# Minibinder design against the nitrogen-regulatory protein PtsN

The site on PtsN, a phosphotransferase IIA-like nitrogen-regulatory protein from Hyphomicrobiales, poses a problem of mixed chemistry. Leucines and isoleucines on its helices and loops lie among arginines, histidines and other polar residues, so a binder has to cover nonpolar surface without stranding groups that need water or a hydrogen-bond partner.

Target sequence: MTISGIMTPGDVLIGVTVSGKPKLLGFVADTAAATLGIGACVILDALEGRERLGSTGIGAGIAIPHAPVDGLAAPFVLLVGLAAPIDFDAIDDRPVDVVCMILTPPGDQSGYLKLLSTIARQLHRPETVKAIRTAGDAAQAYEAIAGCKP

Starting minibinder, 85 residues: SDEEEIMEEIMELYGEASAGEDSEVVQKIPLLALLVMGLDEEDREDIKKLIRELRDAIKKGELSSKEKRERADKIIKRVKEILKQ

All structures and binding effects described here were computed from models of the complex, and none was measured.

In the starting model, the binder's helix 1 ran along target Gln109, Leu113, Ser117 and Arg121. Helix 2 covered a nonpolar patch around target Ile58, Ile64 and Leu116, and helix 4 rested on target Ile91. Each round mutated the reference, meaning the best design so far, and was compared with it.

## 1. Y14L+S18A+M37E

The modelled interface deteriorated with Y14L+S18A+M37E. In helix 1, Leu14 kept the tyrosine's contact with target Gln109 but no longer reached Leu113, and Ala18 could not make the serine's hydrogen bond to Gln109. In helix 2, Glu37 retained the methionine's packing on target Ser117 and Ala120, adding a hydrogen bond to Ser117 and a salt bridge to Arg121. However, binder Met7 lost its hold on target Leu113 and Ser117. The new polar contacts may not have compensated for a looser helix 1.

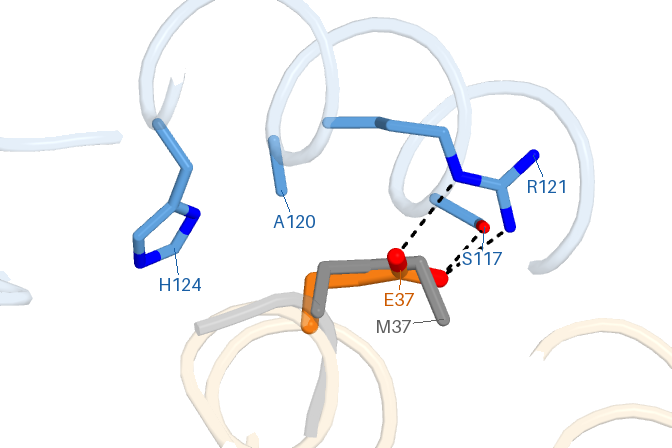
M37E beside target Ser117, Ala120, Arg121 and His124, with the old side chain gray, the new one orange and target residues blue. Here and below, any dashes link polar atoms that lie close in one sampled model; a bond that most other predictions lack is treated as absent in the text.

## 2. E3K+M11F+K80W

E3K+M11F+K80W was predicted to weaken binding severely. Lys3 gave up the glutamate's salt bridge and put a positive charge near target Arg121. Binder Phe11 still packed on target Leu113 and Lys114, and Trp80 in helix 4 on Ile91, so neither ring found a new partner. Charge repulsion or awkward bulk could have been responsible, but the round did not separate them.

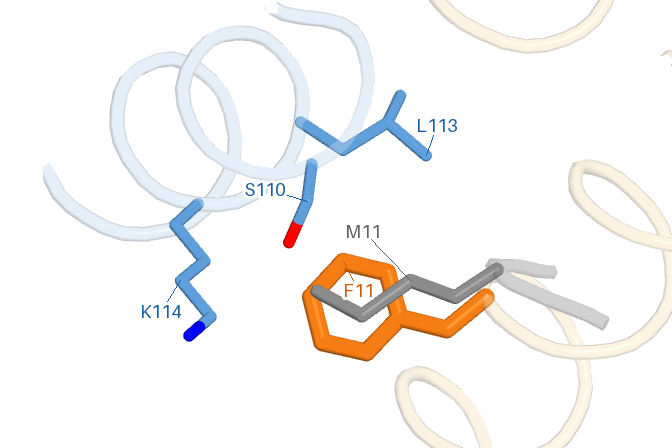
M11F with target Ser110, Leu113 and Lys114.

## 3. M11D+I29M+L34W

With M11D+I29M+L34W, the modelled interface deteriorated sharply. Binder Leu34 had sat against target Ile58, Ile64 and Leu116; the tryptophan spread further, to Ile62, Ile119, Ala120, Leu123 and His124. Asp11 hydrogen-bonded to target Gln109 and Ser110 but brought a charge against Leu113, which Met29, unlike the isoleucine, only grazed. Binder Leu83 also left target Ile91. A longer reach did not mean a better fit, perhaps because the large ring displaced its surroundings or the aspartate was costly to bury.

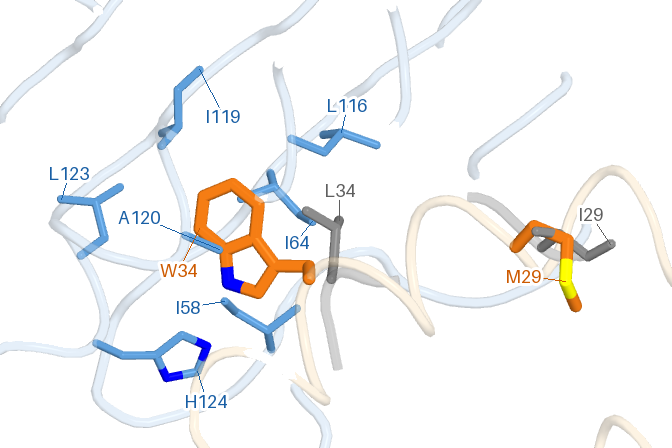
L34W and I29M, with target residues including Ile58, Ile64, Leu116 and His124.

## 4. L34I

L34I on its own was predicted to strengthen binding. The isoleucine kept the leucine's contacts with target Ile58, Ile64 and Leu116 and added His66 and Ala120. The two side chains have the same size, but isoleucine branches closer to the backbone, which suggests that shape mattered in this patch. This design became the reference.

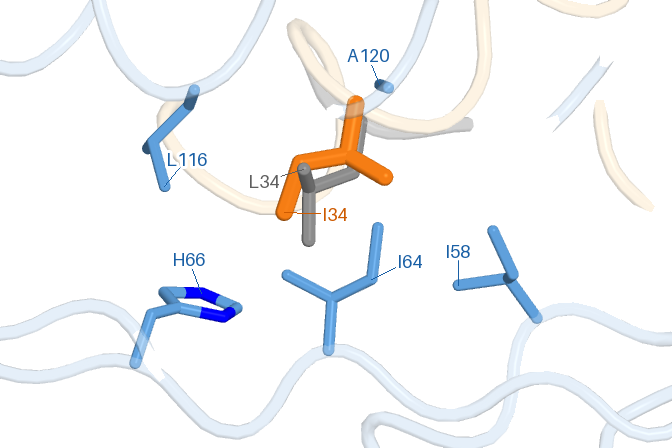
L34I among target Ile58, Ile64, His66, Leu116 and Ala120.

## 5. K80A

K80A was predicted to be neutral. Alanine still touched target Ile91, so the lysine's length and charge appeared dispensable. Small shifts elsewhere included binder Glu24 meeting target Leu53 and binder Ile29 leaving Leu113. The reference kept Lys80.

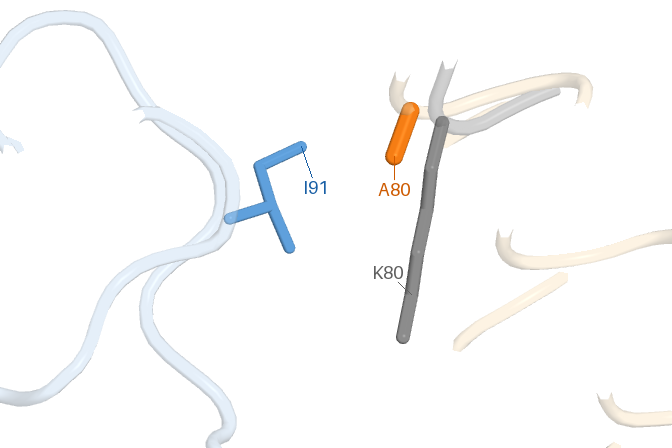
K80A next to target Ile91.

## 6. K28R+L31H+A33V

The modelled interface improved with K28R+L31H+A33V, all in helix 2. Binder Leu31 had only brushed the target, whereas His31 hydrogen-bonded to Arg50 and packed against both Arg50 and His66. A polar ring plausibly suits these neighbours better than leucine does. Val33 turned the alanine's marginal contact into packing on target Leu113, Leu116 and Ser117. Position 28 had no stable contact as either lysine or arginine.

In helix 1, Tyr14 gained hydrogen bonds to target Asp108 and the Gln109 backbone, while Ser18 lost its bond to Gln109. No mutation could be credited individually, and all three were carried into the new reference.

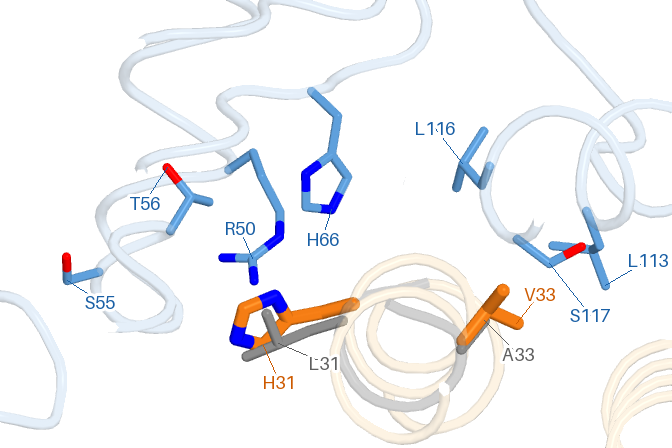
L31H and A33V, with target residues including Arg50, His66, Leu113, Leu116 and Ser117.

## 7. V33W

V33W was predicted to be strongly deleterious. The tryptophan packed on the same target residues as the valine, Leu113, Leu116 and Ser117, and added a hydrogen bond to the Leu113 backbone. But helix 1 rearranged: binder Met7 left target Ser117, and Tyr14 lost its hydrogen bonds to Asp108 and Gln109. The likely explanation was a space that accommodates alanine or valine but is too tight for an indole ring.

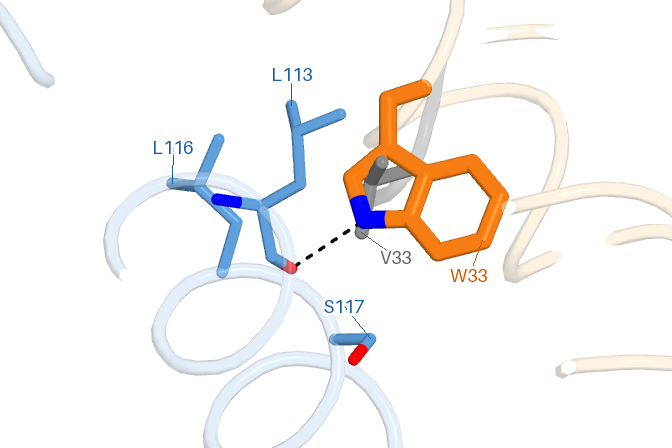
V33W against target Leu113, Leu116 and Ser117.

## 8. E3G+L35A+G38A

Predicted binding was greatly diminished by E3G+L35A+G38A. Gly3 lost the salt bridge to target Arg121, and Ala35 was too short to reach Ile58 as the leucine had. The backbone of binder Gly38 had hydrogen-bonded to target His124, whereas Ala38 merely packed against it. Binder Ile34 also slipped off target Ile64 and Ala120, and His31 off His66. An added methyl at a close approach, together with lost packing, may have unseated helix 2.

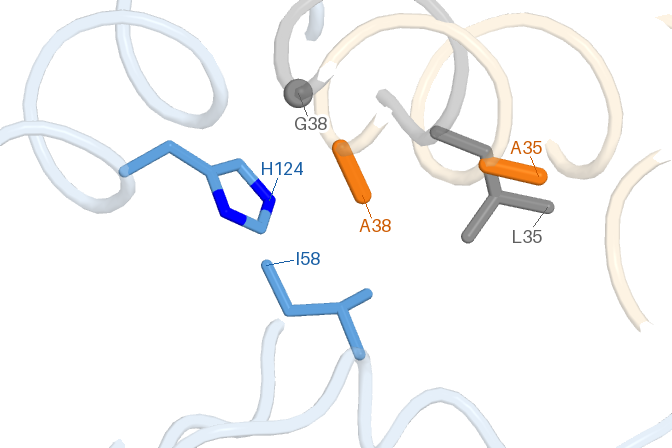
G38A and L35A with target Ile58 and His124.

## 9. I29F+K80E+L83R

I29F+K80E+L83R was predicted to weaken binding. Binder Phe29 failed to keep the isoleucine's contact with target Leu113, while Glu80 stayed on Ile91. Arg83 preserved the leucine's packing on target Ile91 and His124 and added hydrogen bonds to His124 and the Ile58 backbone, although the backbone of binder Ile34 lost its bond to His124. Less cover on Leu113, or the cost of placing charge near nonpolar residues, may have outweighed the new bonds.

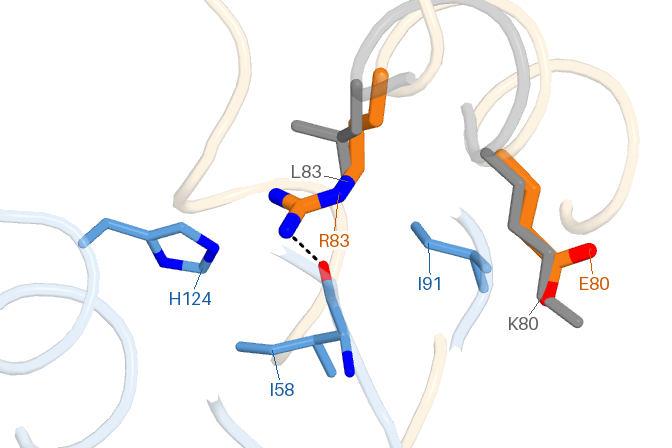
L83R and K80E near target Ile58, Ile91 and His124.

## 10. E3L

E3L left the modelled interface about as good as before. Leucine packed against target Arg121 in place of the glutamate's salt bridge. That ion pair was therefore not essential, possibly because water competes for charges at the edge of an interface. The mutation was not kept.

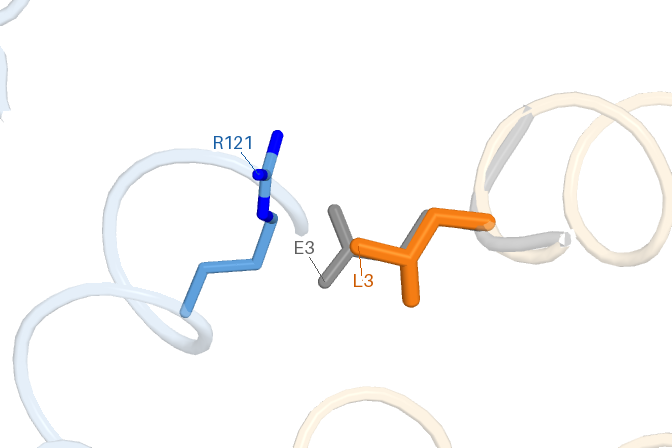
E3L beside target Arg121.

## 11. E3D

The predicted effect of E3D was neutral. Although shorter than glutamate, aspartate still formed the salt bridge with target Arg121, again indicating a tolerant position. Glu3 stayed in the reference.

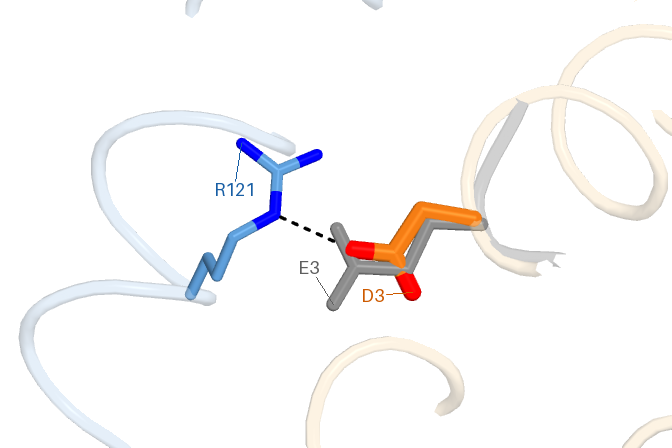
E3D beside target Arg121.

## 12. Y14H+P30K+I34N

Y14H+P30K+I34N was predicted to be highly deleterious. The variant could not be placed reliably on the target, so its contacts were unknown. It had lost Tyr14, which bonded to the target's Asp108–Gln109 loop, and Ile34, which packed on Ile64, His66, Leu116 and Ala120. Asparagine would be a poor match for that largely nonpolar patch. Replacing binder Pro30, which lay loosely near target His66, Leu113 and Leu116, with a long charged lysine may have added to the problem.

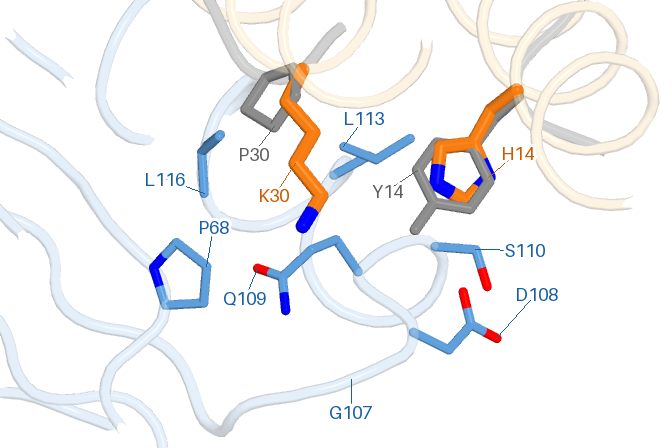
Y14H and P30K laid onto the earlier design's pose, with target residues including Asp108, Gln109, Leu113 and Leu116.

## 13. E3D+I29Q+L83K

The modelled interface deteriorated markedly with E3D+I29Q+L83K. Asp3 kept the salt bridge to target Arg121 and had been neutral alone, which pointed to the other mutations. Binder Gln29 still touched target Leu113, and Lys83 stayed on Ile91 while trading packing on His124 for a hydrogen bond. Both put polar groups where aliphatic side chains had covered nonpolar surface, a plausible penalty. Binder Tyr14 also lost its hydrogen bonds to target Asp108 and Gln109.

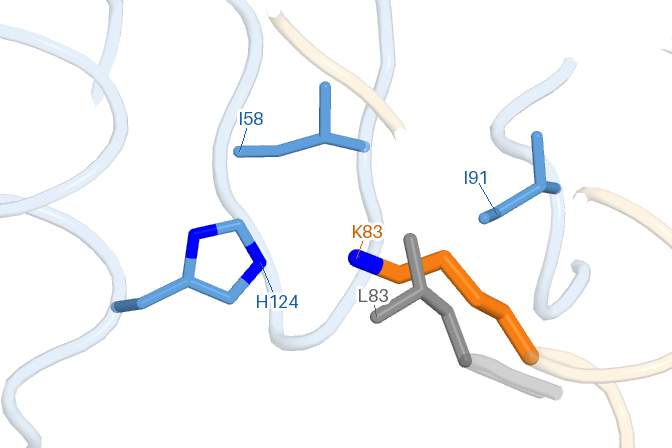
L83K with target Ile58, Ile91 and His124.

## 14. Y14L+Q27V+I34L

Y14L+Q27V+I34L was predicted to diminish binding. Binder Leu14 retained only packing on target Gln109, giving up the tyrosine's hydrogen bonds and its contacts with Ser110 and Leu113. Val27 lay on target Leu53, as the glutamine had. Restoring Leu34 exchanged contact with target Ala120 for Ile58, and binder His31 left His66. The result agreed with the preference for isoleucine in round 4, though losing the tyrosine could also have contributed.

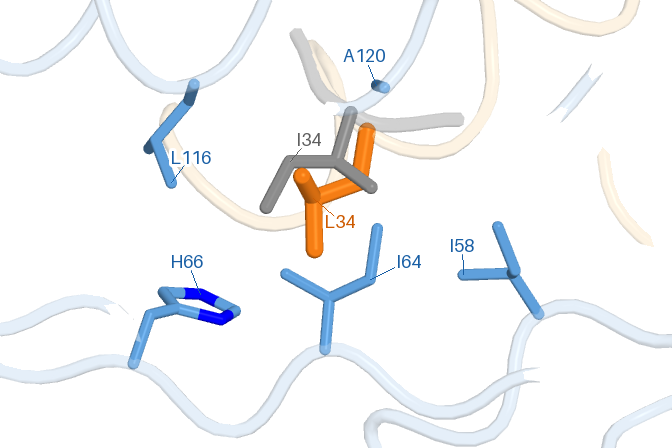
I34L among target Ile58, Ile64, His66, Leu116 and Ala120.

## 15. Y14L+P30E+L83V

A large drop in predicted binding followed Y14L+P30E+L83V. Binder Leu14 packed on target Gln109 and Leu113 but could not supply the tyrosine's hydrogen bonds. Glu30 made closer contact than the proline, pressing a charged side chain against target Tyr112, Leu113 and Leu116, which is probably unfavorable. The shorter Val83 kept target Ile91 but not His124. Binder His31 also lost its bond to target Arg50 and its packing on His66, so the disturbance extended beyond the mutated positions.

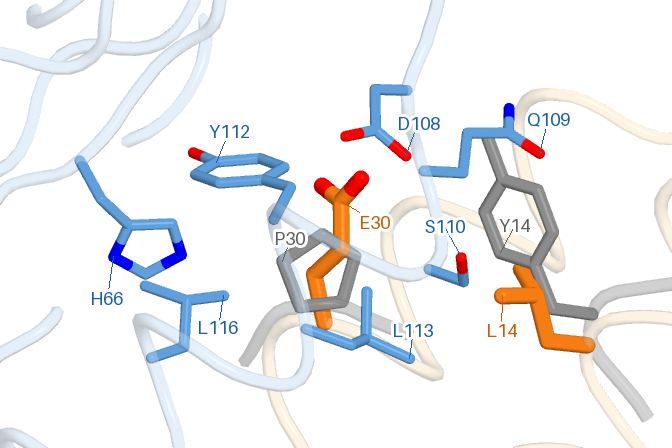
Y14L and P30E, with target residues including Asp108, Gln109, Tyr112, Leu113 and Leu116.

## 16. K84R

K84R made no appreciable difference to predicted binding. Near the binder's C-terminus, the lysine had only skimmed target Ile91, whereas arginine packed on it and hydrogen-bonded to its backbone. These contacts did not explain the lack of change, and the mutation was not kept.

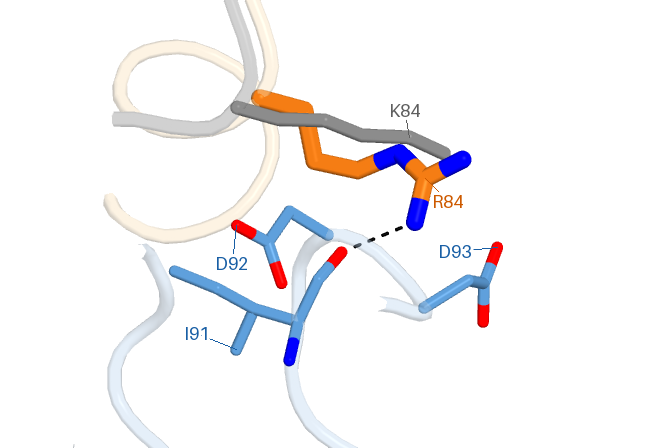
K84R near target Ile91, Asp92 and Asp93.

The best design overall was the reference from round 6, carrying K28R+L31H+A33V+L34I. Its interface was modelled with confidence, and it was predicted to bind better than the starting design.

Final sequence: SDEEEIMEEIMELYGEASAGEDSEVVQRIPHLVILVMGLDEEDREDIKKLIRELRDAIKKGELSSKEKRERADKIIKRVKEILKQ

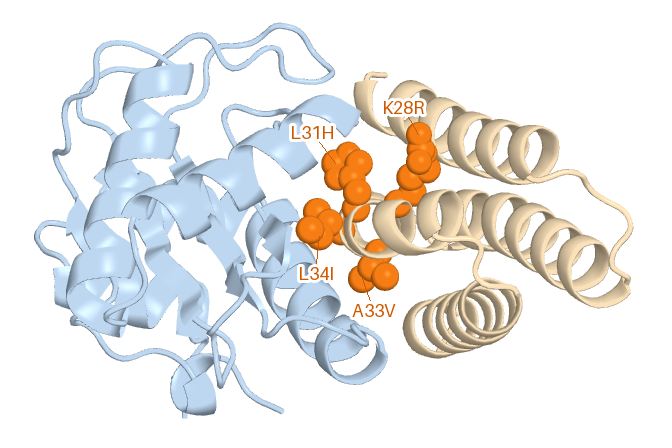
The whole final complex, with the target pale blue, the binder pale orange and side chains that differ from the start as orange spheres.

The predictions favor a closely fitted helix 2 at the centre of the interface. Binder position 34 did best with isoleucine against target Ile64, His66, Leu116 and Ala120. Position 33 suited a compact side chain such as valine against target Leu113, Leu116 and Ser117, with tryptophan strongly disfavored. Histidine at 31 offered a polar partner for target Arg50 and His66, although its benefit was seen only in combination.

Around that centre, the models favor keeping binder Tyr14 at the target's Asp108–Gln109 loop, Met7, Met11 and Ile29 over Leu113, Leu35 on Ile58, Gly38 beside His124, and Leu83 on Ile91 and His124. Support for these came from contacts and combined mutations only. Binder positions 3, 80 and 84 tolerated the single mutations tried. The predictions argue against bulky rings in the centre, charged or polar groups over the target's nonpolar residues, and extra hydrogen bonds gained at the expense of fit.